Target, an HTH deoR-type domain-containing protein from Lachnospiraceae (possibly just one domain of it): MKSTSDRRLAIRDYISEKRHTTVLELMREFNVGYSTIKRDLDAITATTSFYTTQGNGGGIHATDGWYASNRYFSADQEAFLKKIQSGLQTEAEQKMMESILSAFAMPRKQTV

Starting design, an 86-residue minibinder: SKKEIKQIQKKIMQKEIRKNLKEASKINDLYQATGDPKVEKEQQKALNDLSDQLFAYFAKFDDLDDDPEDSRMLNKYLDIKKEFNQ

Folding the sequences together gives this model.
Amino acid sequence: MKSTSDRRLAIRDYISEKRHTTVLELMREFNVGYSTIKRDLDAITATTSFYTTQGNGGGIHATDGWYASNRYFSADQEAFLKKIQSGLQTEAEQKMMESILSAFAMPRKQTV
Amino acid sequence: SKKEIKQIQKKIMQKEIRKNLKEASKINDLYQATGDPKVEKEQQKALNDLSDQLFAYFAKFDDLDDDPEDSRMLNKYLDIKKEFNQ
Repeated sequence: MKSTSDRRLAIRDYISEKRHTTVLELMREFNVGYSTIKRDLDAITATTSFYTTQGNGGGIHATDGWYASNRYFSADQEAFLKKIQSGLQTEAEQKMMESILSAFAMPRKQTV
Repeated sequence: SKKEIKQIQKKIMQKEIRKNLKEASKINDLYQATGDPKVEKEQQKALNDLSDQLFAYFAKFDDLDDDPEDSRMLNKYLDIKKEFNQ
């Protein structure tokens, strides 16, 4: 990690991806000590929805249903939705599906 | 001195953690070989106890100088836990 801010974002993303972790795991994953992890967790409470439990090395649990940004459809999910899109009958349905795909399909570099 | 006493306490706790890591490694080998549910429960308890020990250790001795044993113990624990959960 190059900065404290970058590390804190990475911890937020790690908690979101893993759903359950511990202070001990974060110490190894981010190669920082106990006090650093504790300060990082305190710092991200406003942007990360998690709770802690005592025991087992300090359990850290993402709140059910909360995820950090950057969740995208898989390639298979995107292909399925595009197949459904080709069958939609109304302009309103087409616009809604396009909005969904624009928000959650993997970003792609556009060419000229 | 106060720092010298804390270093002695640290070494005593390291010895206990290393002993428990050695035992957890033995239990892990037995579980990997047998798949026995009784061994599985024994290993879960051993890993839970180790996680509490390591947490208390790092919380208590975080203000002392870096010690290569700290990384070795942490990595050993996490490796055993990973293998157990695979």

The site comprised the target's helical residues Val23, Leu24, Glu25, Met27, Arg28, Tyr34 and Ser35, and a loop around its Asn56. The binder faced it with helices 2 and 3 and the loop between them. All structures and outcomes here were computed by a prediction model, and real binding may differ. Each step edited the binder and was compared with the reference, the best design up to that point.

## Step 1: position 82

Lys82 to Glu, in helix 3, ranked better. The lysine had made no stable contact with the target, whereas the glutamate formed a salt bridge with the target's Arg28. Reversing the charge next to that arginine probably explained the gain, and this design became the reference.

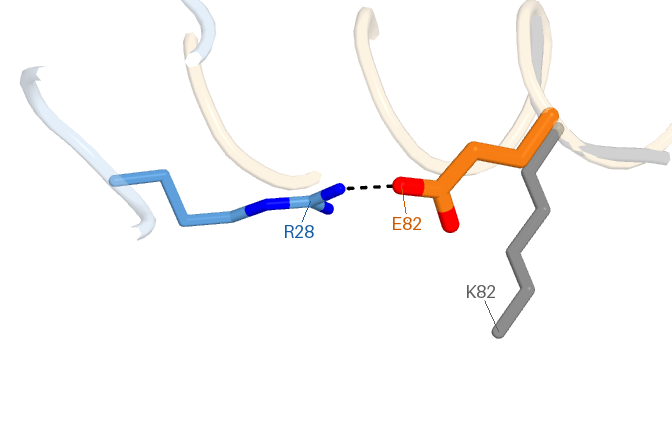
Lys82 to Glu beside the target's Arg28, with the old side chain gray, the new one orange and target residues blue. These views use one predicted model apiece and draw its polar contacts as dashes; some don't hold up in repeat predictions, and the text doesn't count them.

## Step 2: position 59

Ala59 to Tyr, in helix 2, was inferior by the score and was dropped. Both side chains rested against the target's Tyr34, so the large ring found no new partner. The position may suit something small.

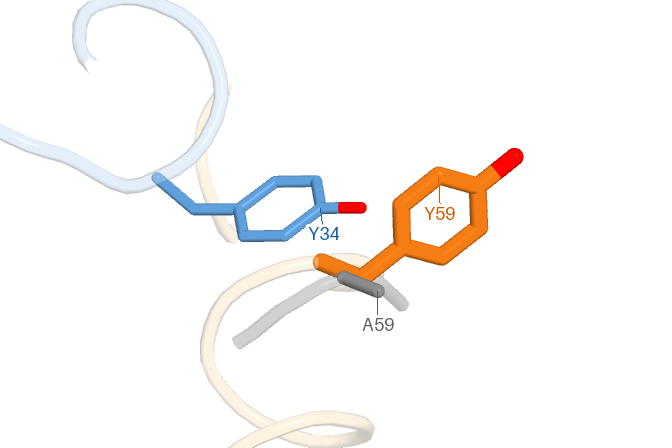
Ala59 to Tyr with the target's Tyr34.

## Step 3: positions 51 and 78

Ser51 to Asp with Leu78 to Phe ranked worse. In helix 2, aspartate only grazed the target's Leu24, as serine had. In helix 3, phenylalanine kept leucine's contacts with the target's Glu25 and Arg28 and added Leu24. However, the binder's Tyr77 lost Leu24 and its Lys81 lost a salt bridge to Glu25. This step alone could not separate the edits, and neither was kept.

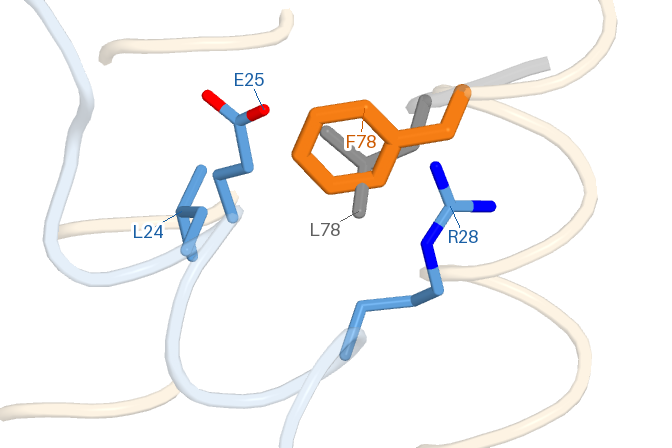
Leu78 to Phe with the target's Leu24, Glu25 and Arg28.

## Step 4: positions 51 and 82

The predicted effect of Ser51 to Met with Glu82 to Trp was strongly negative. Methionine reached the target's loop at Asn56 and Gly57, but tryptophan made no lasting contact in place of the salt bridge to Arg28. That loss plausibly contributed, though the methionine may also have been costly. Both edits were discarded.

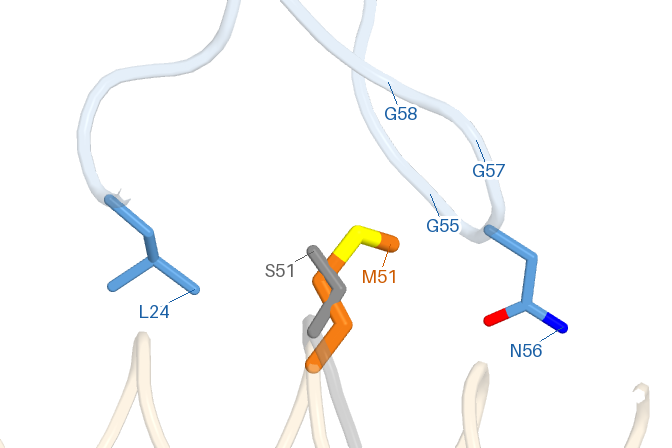
Ser51 to Met with the target's Leu24 and loop residues Gly55 to Gly58.

## Step 5: position 51

Ser51 to Gln ranked about level with the reference. The longer side chain donated a hydrogen bond to the backbone of the target's Gly58, where serine had merely brushed Leu24. The bond brought no clear gain, and the reference kept serine.

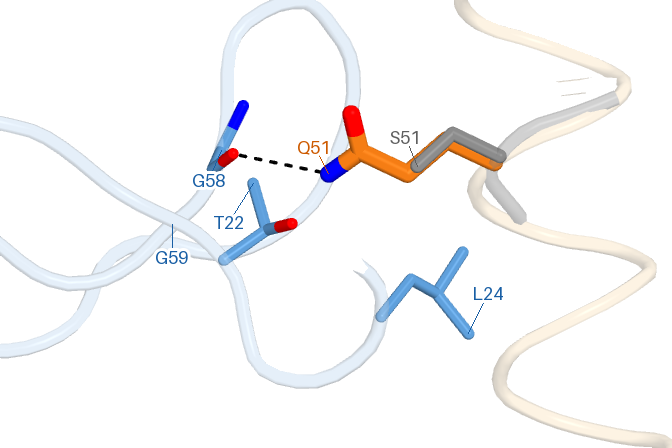
Ser51 to Gln with the target's Thr22, Leu24, Gly58 and Gly59.

## Step 6: position 78

Leu78 to Phe, now alone, left the ranking essentially unchanged and was not adopted. The ring again gained the target's Leu24, while the binder's Tyr77 and Lys81 lost their contacts, apparently an even trade. This suggested that the decline in step 3 came from Asp51, alone or in combination.

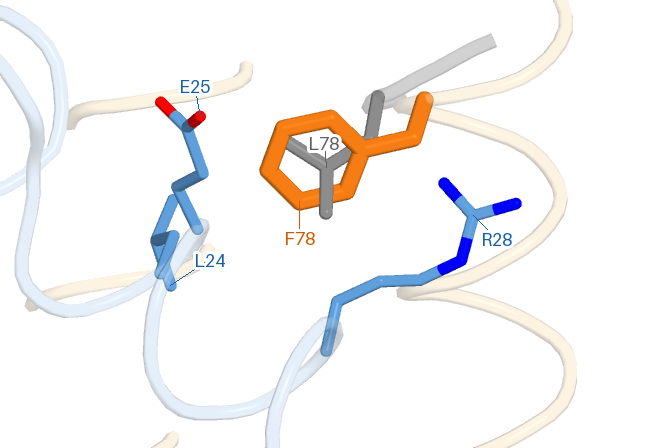
Leu78 to Phe with the target's Leu24, Glu25 and Arg28.

## Step 7: positions 51 and 75

With Ser51 to Leu and Asn75 to Gln, the design was expected to be a much weaker binder. The original residues had only skimmed the target, Ser51 at Leu24 and Asn75, in helix 3, at Arg28. The variant could not be placed reliably, so no contacts were available to explain the result. It was set aside.

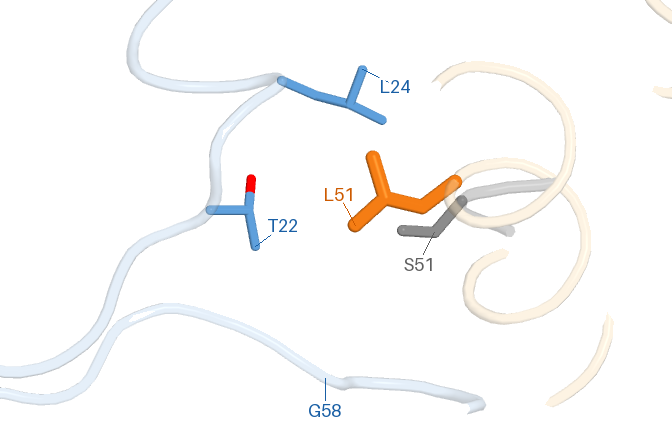
Ser51 to Leu, laid onto the earlier design's pose, with the target's Thr22, Leu24 and Gly58.

## Step 8: position 82

Glu82 to Met ranked worse, so glutamate stayed. The uncharged methionine gave up the salt bridge to the target's Arg28 and found no steady replacement. A new hydrogen bond from the binder's Asp52 to the backbone of the target's Gly57 evidently did not compensate. Like steps 1 and 4, this pointed to the value of a negative charge here.

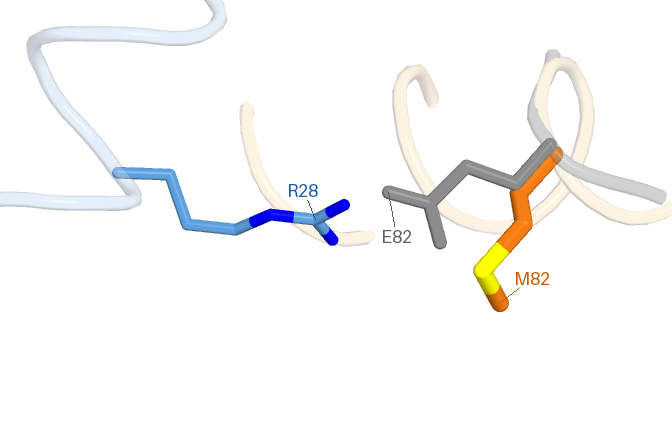
Glu82 to Met with the target's Arg28.

## Step 9: position 79

Asp79 to Glu, in helix 3, had a negative predicted effect and was rejected. Aspartate had formed a salt bridge with the target's Arg28, but glutamate hardly reached that residue. With the charge unchanged, the extra methylene probably put the carboxylate out of position.

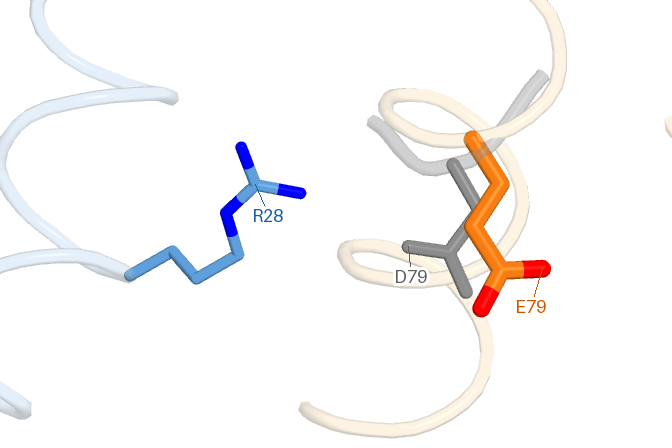
Asp79 to Glu with the target's Arg28.

## Step 10: position 78

Leu78 to Glu was far inferior by the score. Leucine had lain against the target's Glu25 and Arg28, while glutamate kept only Arg28 and formed no salt bridge with it. Replacing a nonpolar surface with an acid near Glu25 was the likely cost. Leucine was retained.

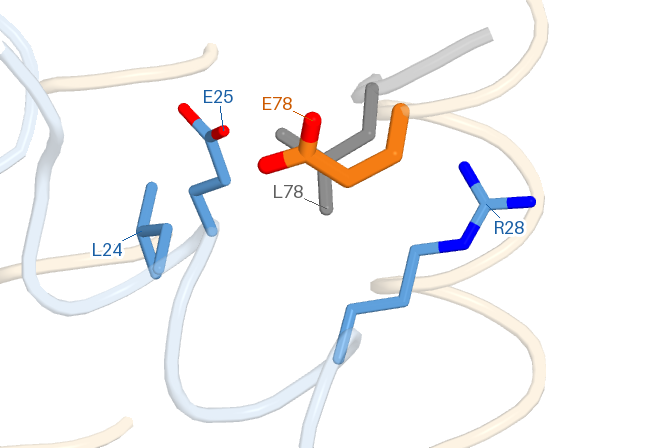
Leu78 to Glu with the target's Leu24, Glu25 and Arg28.

## Step 11: position 55

Phe55 to Glu, in helix 2, was expected to make a stronger binder and gave the new reference. Phenylalanine had contacted the target's Val23 and Tyr34, and glutamate lay against Leu24 and Tyr34 instead. No salt bridge or hydrogen bond appeared, so the contacts did not explain the improvement.

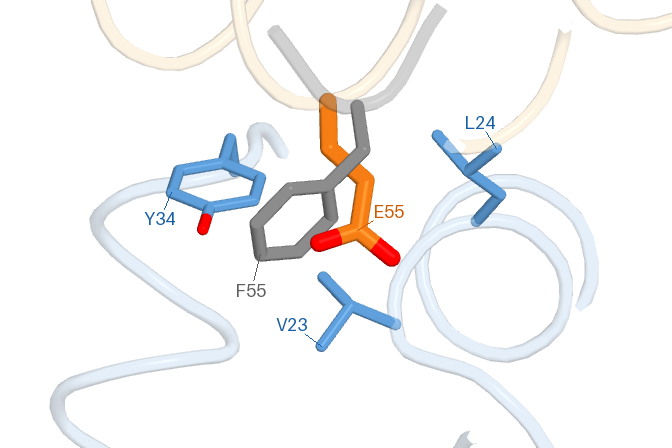
Phe55 to Glu with the target's Val23, Leu24 and Tyr34.

## Step 12: positions 48 and 51

Asn48 to Pro with Ser51 to Gln, both in helix 2, was superior by the score, and the pair was carried forward. Asparagine had by now only fleeting contact with the target's Asn56, whereas proline sat against Asn56 and Gly57. Glutamine also met Gly57 and hydrogen-bonded to the Gly58 backbone, and the binder's Asp62 gained packing against the target's Ser35.

Glycines leave a loop's backbone accessible, which may suit this pairing of a compact ring and an amide. Gln51 alone had been neutral on an earlier reference, but Pro48 was never tested alone, so the gain could be assigned only to the pair.

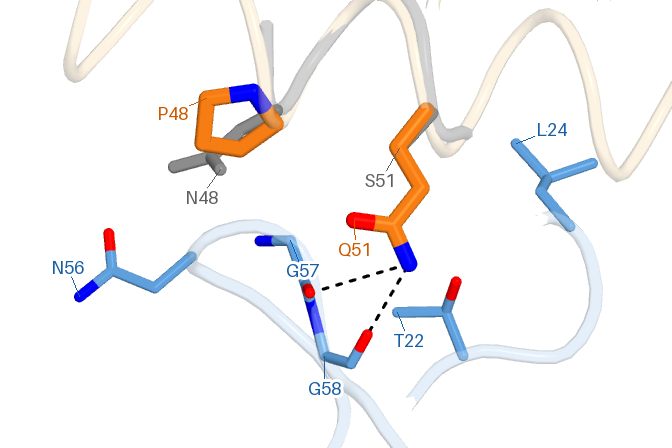
Asn48 to Pro and Ser51 to Gln with the target's Asn56, Gly57 and Gly58.

## Step 13: positions 51 and 58

Gln51 to Glu with Phe58 to Asn ranked far worse and was abandoned. Glutamate, lacking the amide's hydrogen-bond donor, left the target's Gly57 and Gly58 and only skirted Thr22 and Leu24. The binder's Pro48 lost Gly57 too. In helix 2, Phe58 had covered the target's Leu24, Met27 and Tyr34, but the small, polar asparagine reached only Met27. Either edit could have driven the decline.

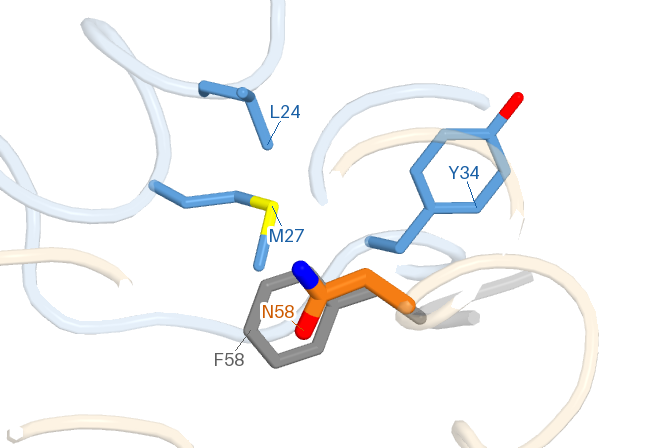
Phe58 to Asn with the target's Leu24, Met27 and Tyr34.

## Step 14: positions 51 and 74

Gln51 to Ala with Leu74 to Ser had a large negative predicted effect, and the reference stood. Alanine could not reach the target's glycines. In helix 3, Leu74 had nestled against the target's Leu24, Met27 and Arg28, whereas serine scarcely met the first two. The binder's Pro48 also lost Gly57, and its Asp62 lost hydrogen bonds to the backbone of the target's Tyr34 and Ser35. The two edits' shares could not be separated.

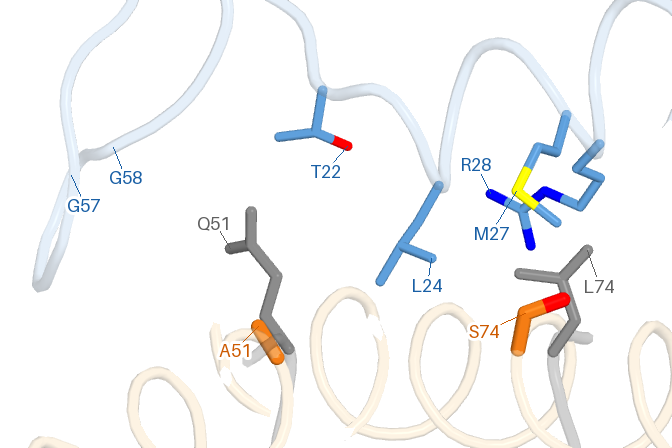
Gln51 to Ala and Leu74 to Ser with the target's Leu24, Met27, Arg28, Gly57 and Gly58.

## Step 15: position 78

Leu78 to Glu, repeated on the newer reference, ranked worse and was not kept. Glutamate retained contact with the target's Glu25 and Arg28 and hydrogen-bonded to the Glu25 backbone, but it lost the contact leucine now had with Leu24. Its charge also lay close to that of Glu25, so repulsion probably added to the cost. Elsewhere, the binder's Gln51 gained the target's Leu24, and its Asp62 lost packing against Ser35.

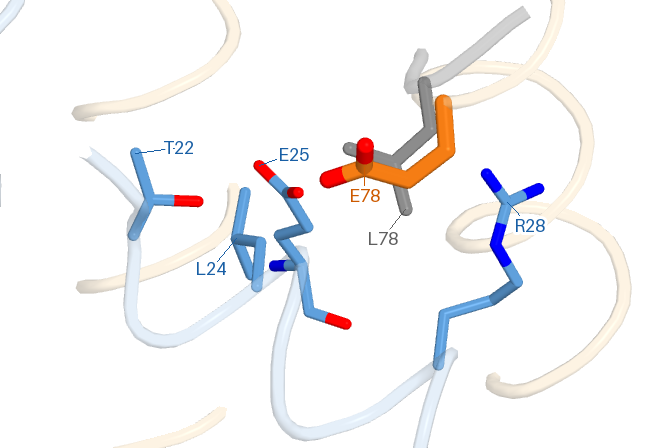
Leu78 to Glu with the target's Thr22, Leu24, Glu25 and Arg28.

## Step 16: position 51

Reverting Gln51 to Ser was expected to give a weaker binder, so glutamine remained. Serine fell short of the target's Gly57 and Gly58, and the binder's Pro48 again lost Gly57. Given the neutral result in step 5, glutamine seemed to help only in the later setting, possibly by working with Pro48.

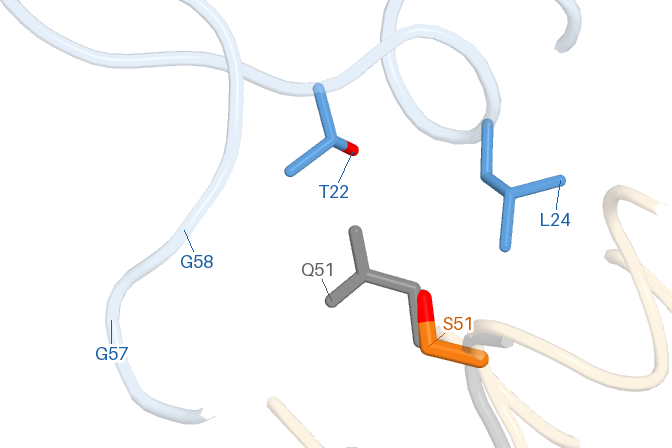
Gln51 to Ser with the target's Thr22, Leu24, Gly57 and Gly58.

## Step 17: positions 58 and 59

Phe58 to Met with Ala59 to Val was inferior by the score and was dropped. Methionine held the target's Met27 and Tyr34 but lost Leu24, while valine, like alanine, touched Tyr34. The binder's Asp62 lost its packing against Tyr34 and its hydrogen bonds to the Tyr34 and Ser35 backbone. Losing the ring or adding bulk at 59 could each have disturbed this region.

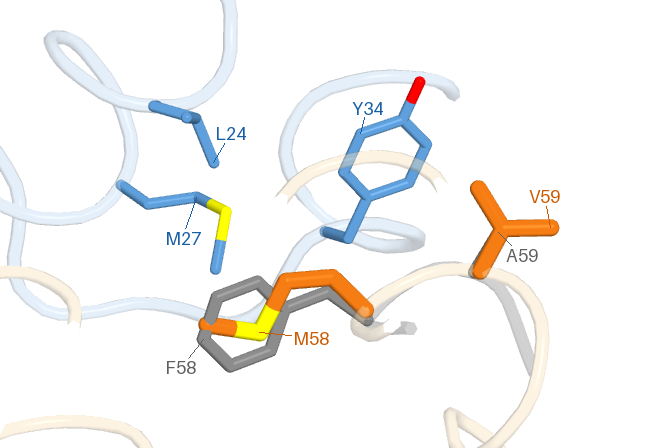
Phe58 to Met and Ala59 to Val with the target's Leu24, Met27 and Tyr34.

## The resulting design

The best design overall came from step 12: SKKEIKQIQKKIMQKEIRKNLKEASKINDLYQATGDPKVEKEQQKALPDLQDQLEAYFAKFDDLDDDPEDSRMLNKYLDIKEEFNQ

It carried Asn48 to Pro, Ser51 to Gln, Phe55 to Glu and Lys82 to Glu. It ranked far better than the start, and its interface was predicted with confidence.

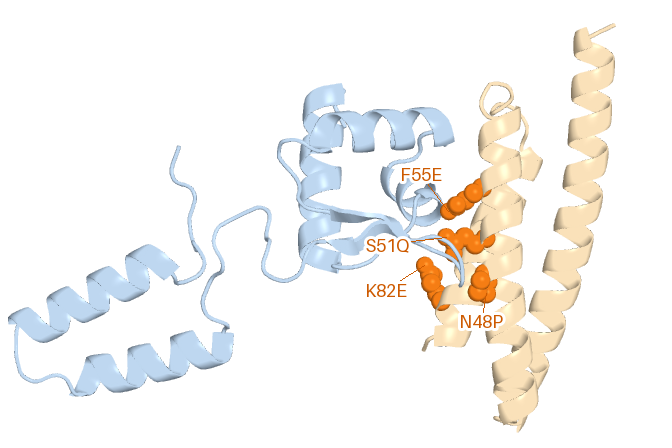
The whole final complex, with the target pale blue, the binder pale orange and the side chains that differ from the start as orange spheres.

## What the target wants

The predictions favored a nonpolar cover over the target's Leu24 and Met27, supplied by the binder's Leu54, Phe58, Leu74, Tyr77 and Leu78. Position 78 tolerated phenylalanine but not glutamate. Designs with small polar residues at 58 or 74 ranked far worse, although each carried a second edit.

Beside this patch, they favored complementary charges: the binder's Asp79 and Glu82 for the target's Arg28, and its Lys81 for Glu25. Lengthening the acid at 79 or removing it at 82 was unfavorable.

Near the target's Tyr34, the preferred binder had glutamate rather than phenylalanine at 55, a small residue at 59, and Asp62 hydrogen-bonding to the Tyr34 and Ser35 backbone. At the target's Asn56 to Gly58 loop, the predictions favored Pro48 together with Gln51, and no other replacement at 51 appeared in an improved design.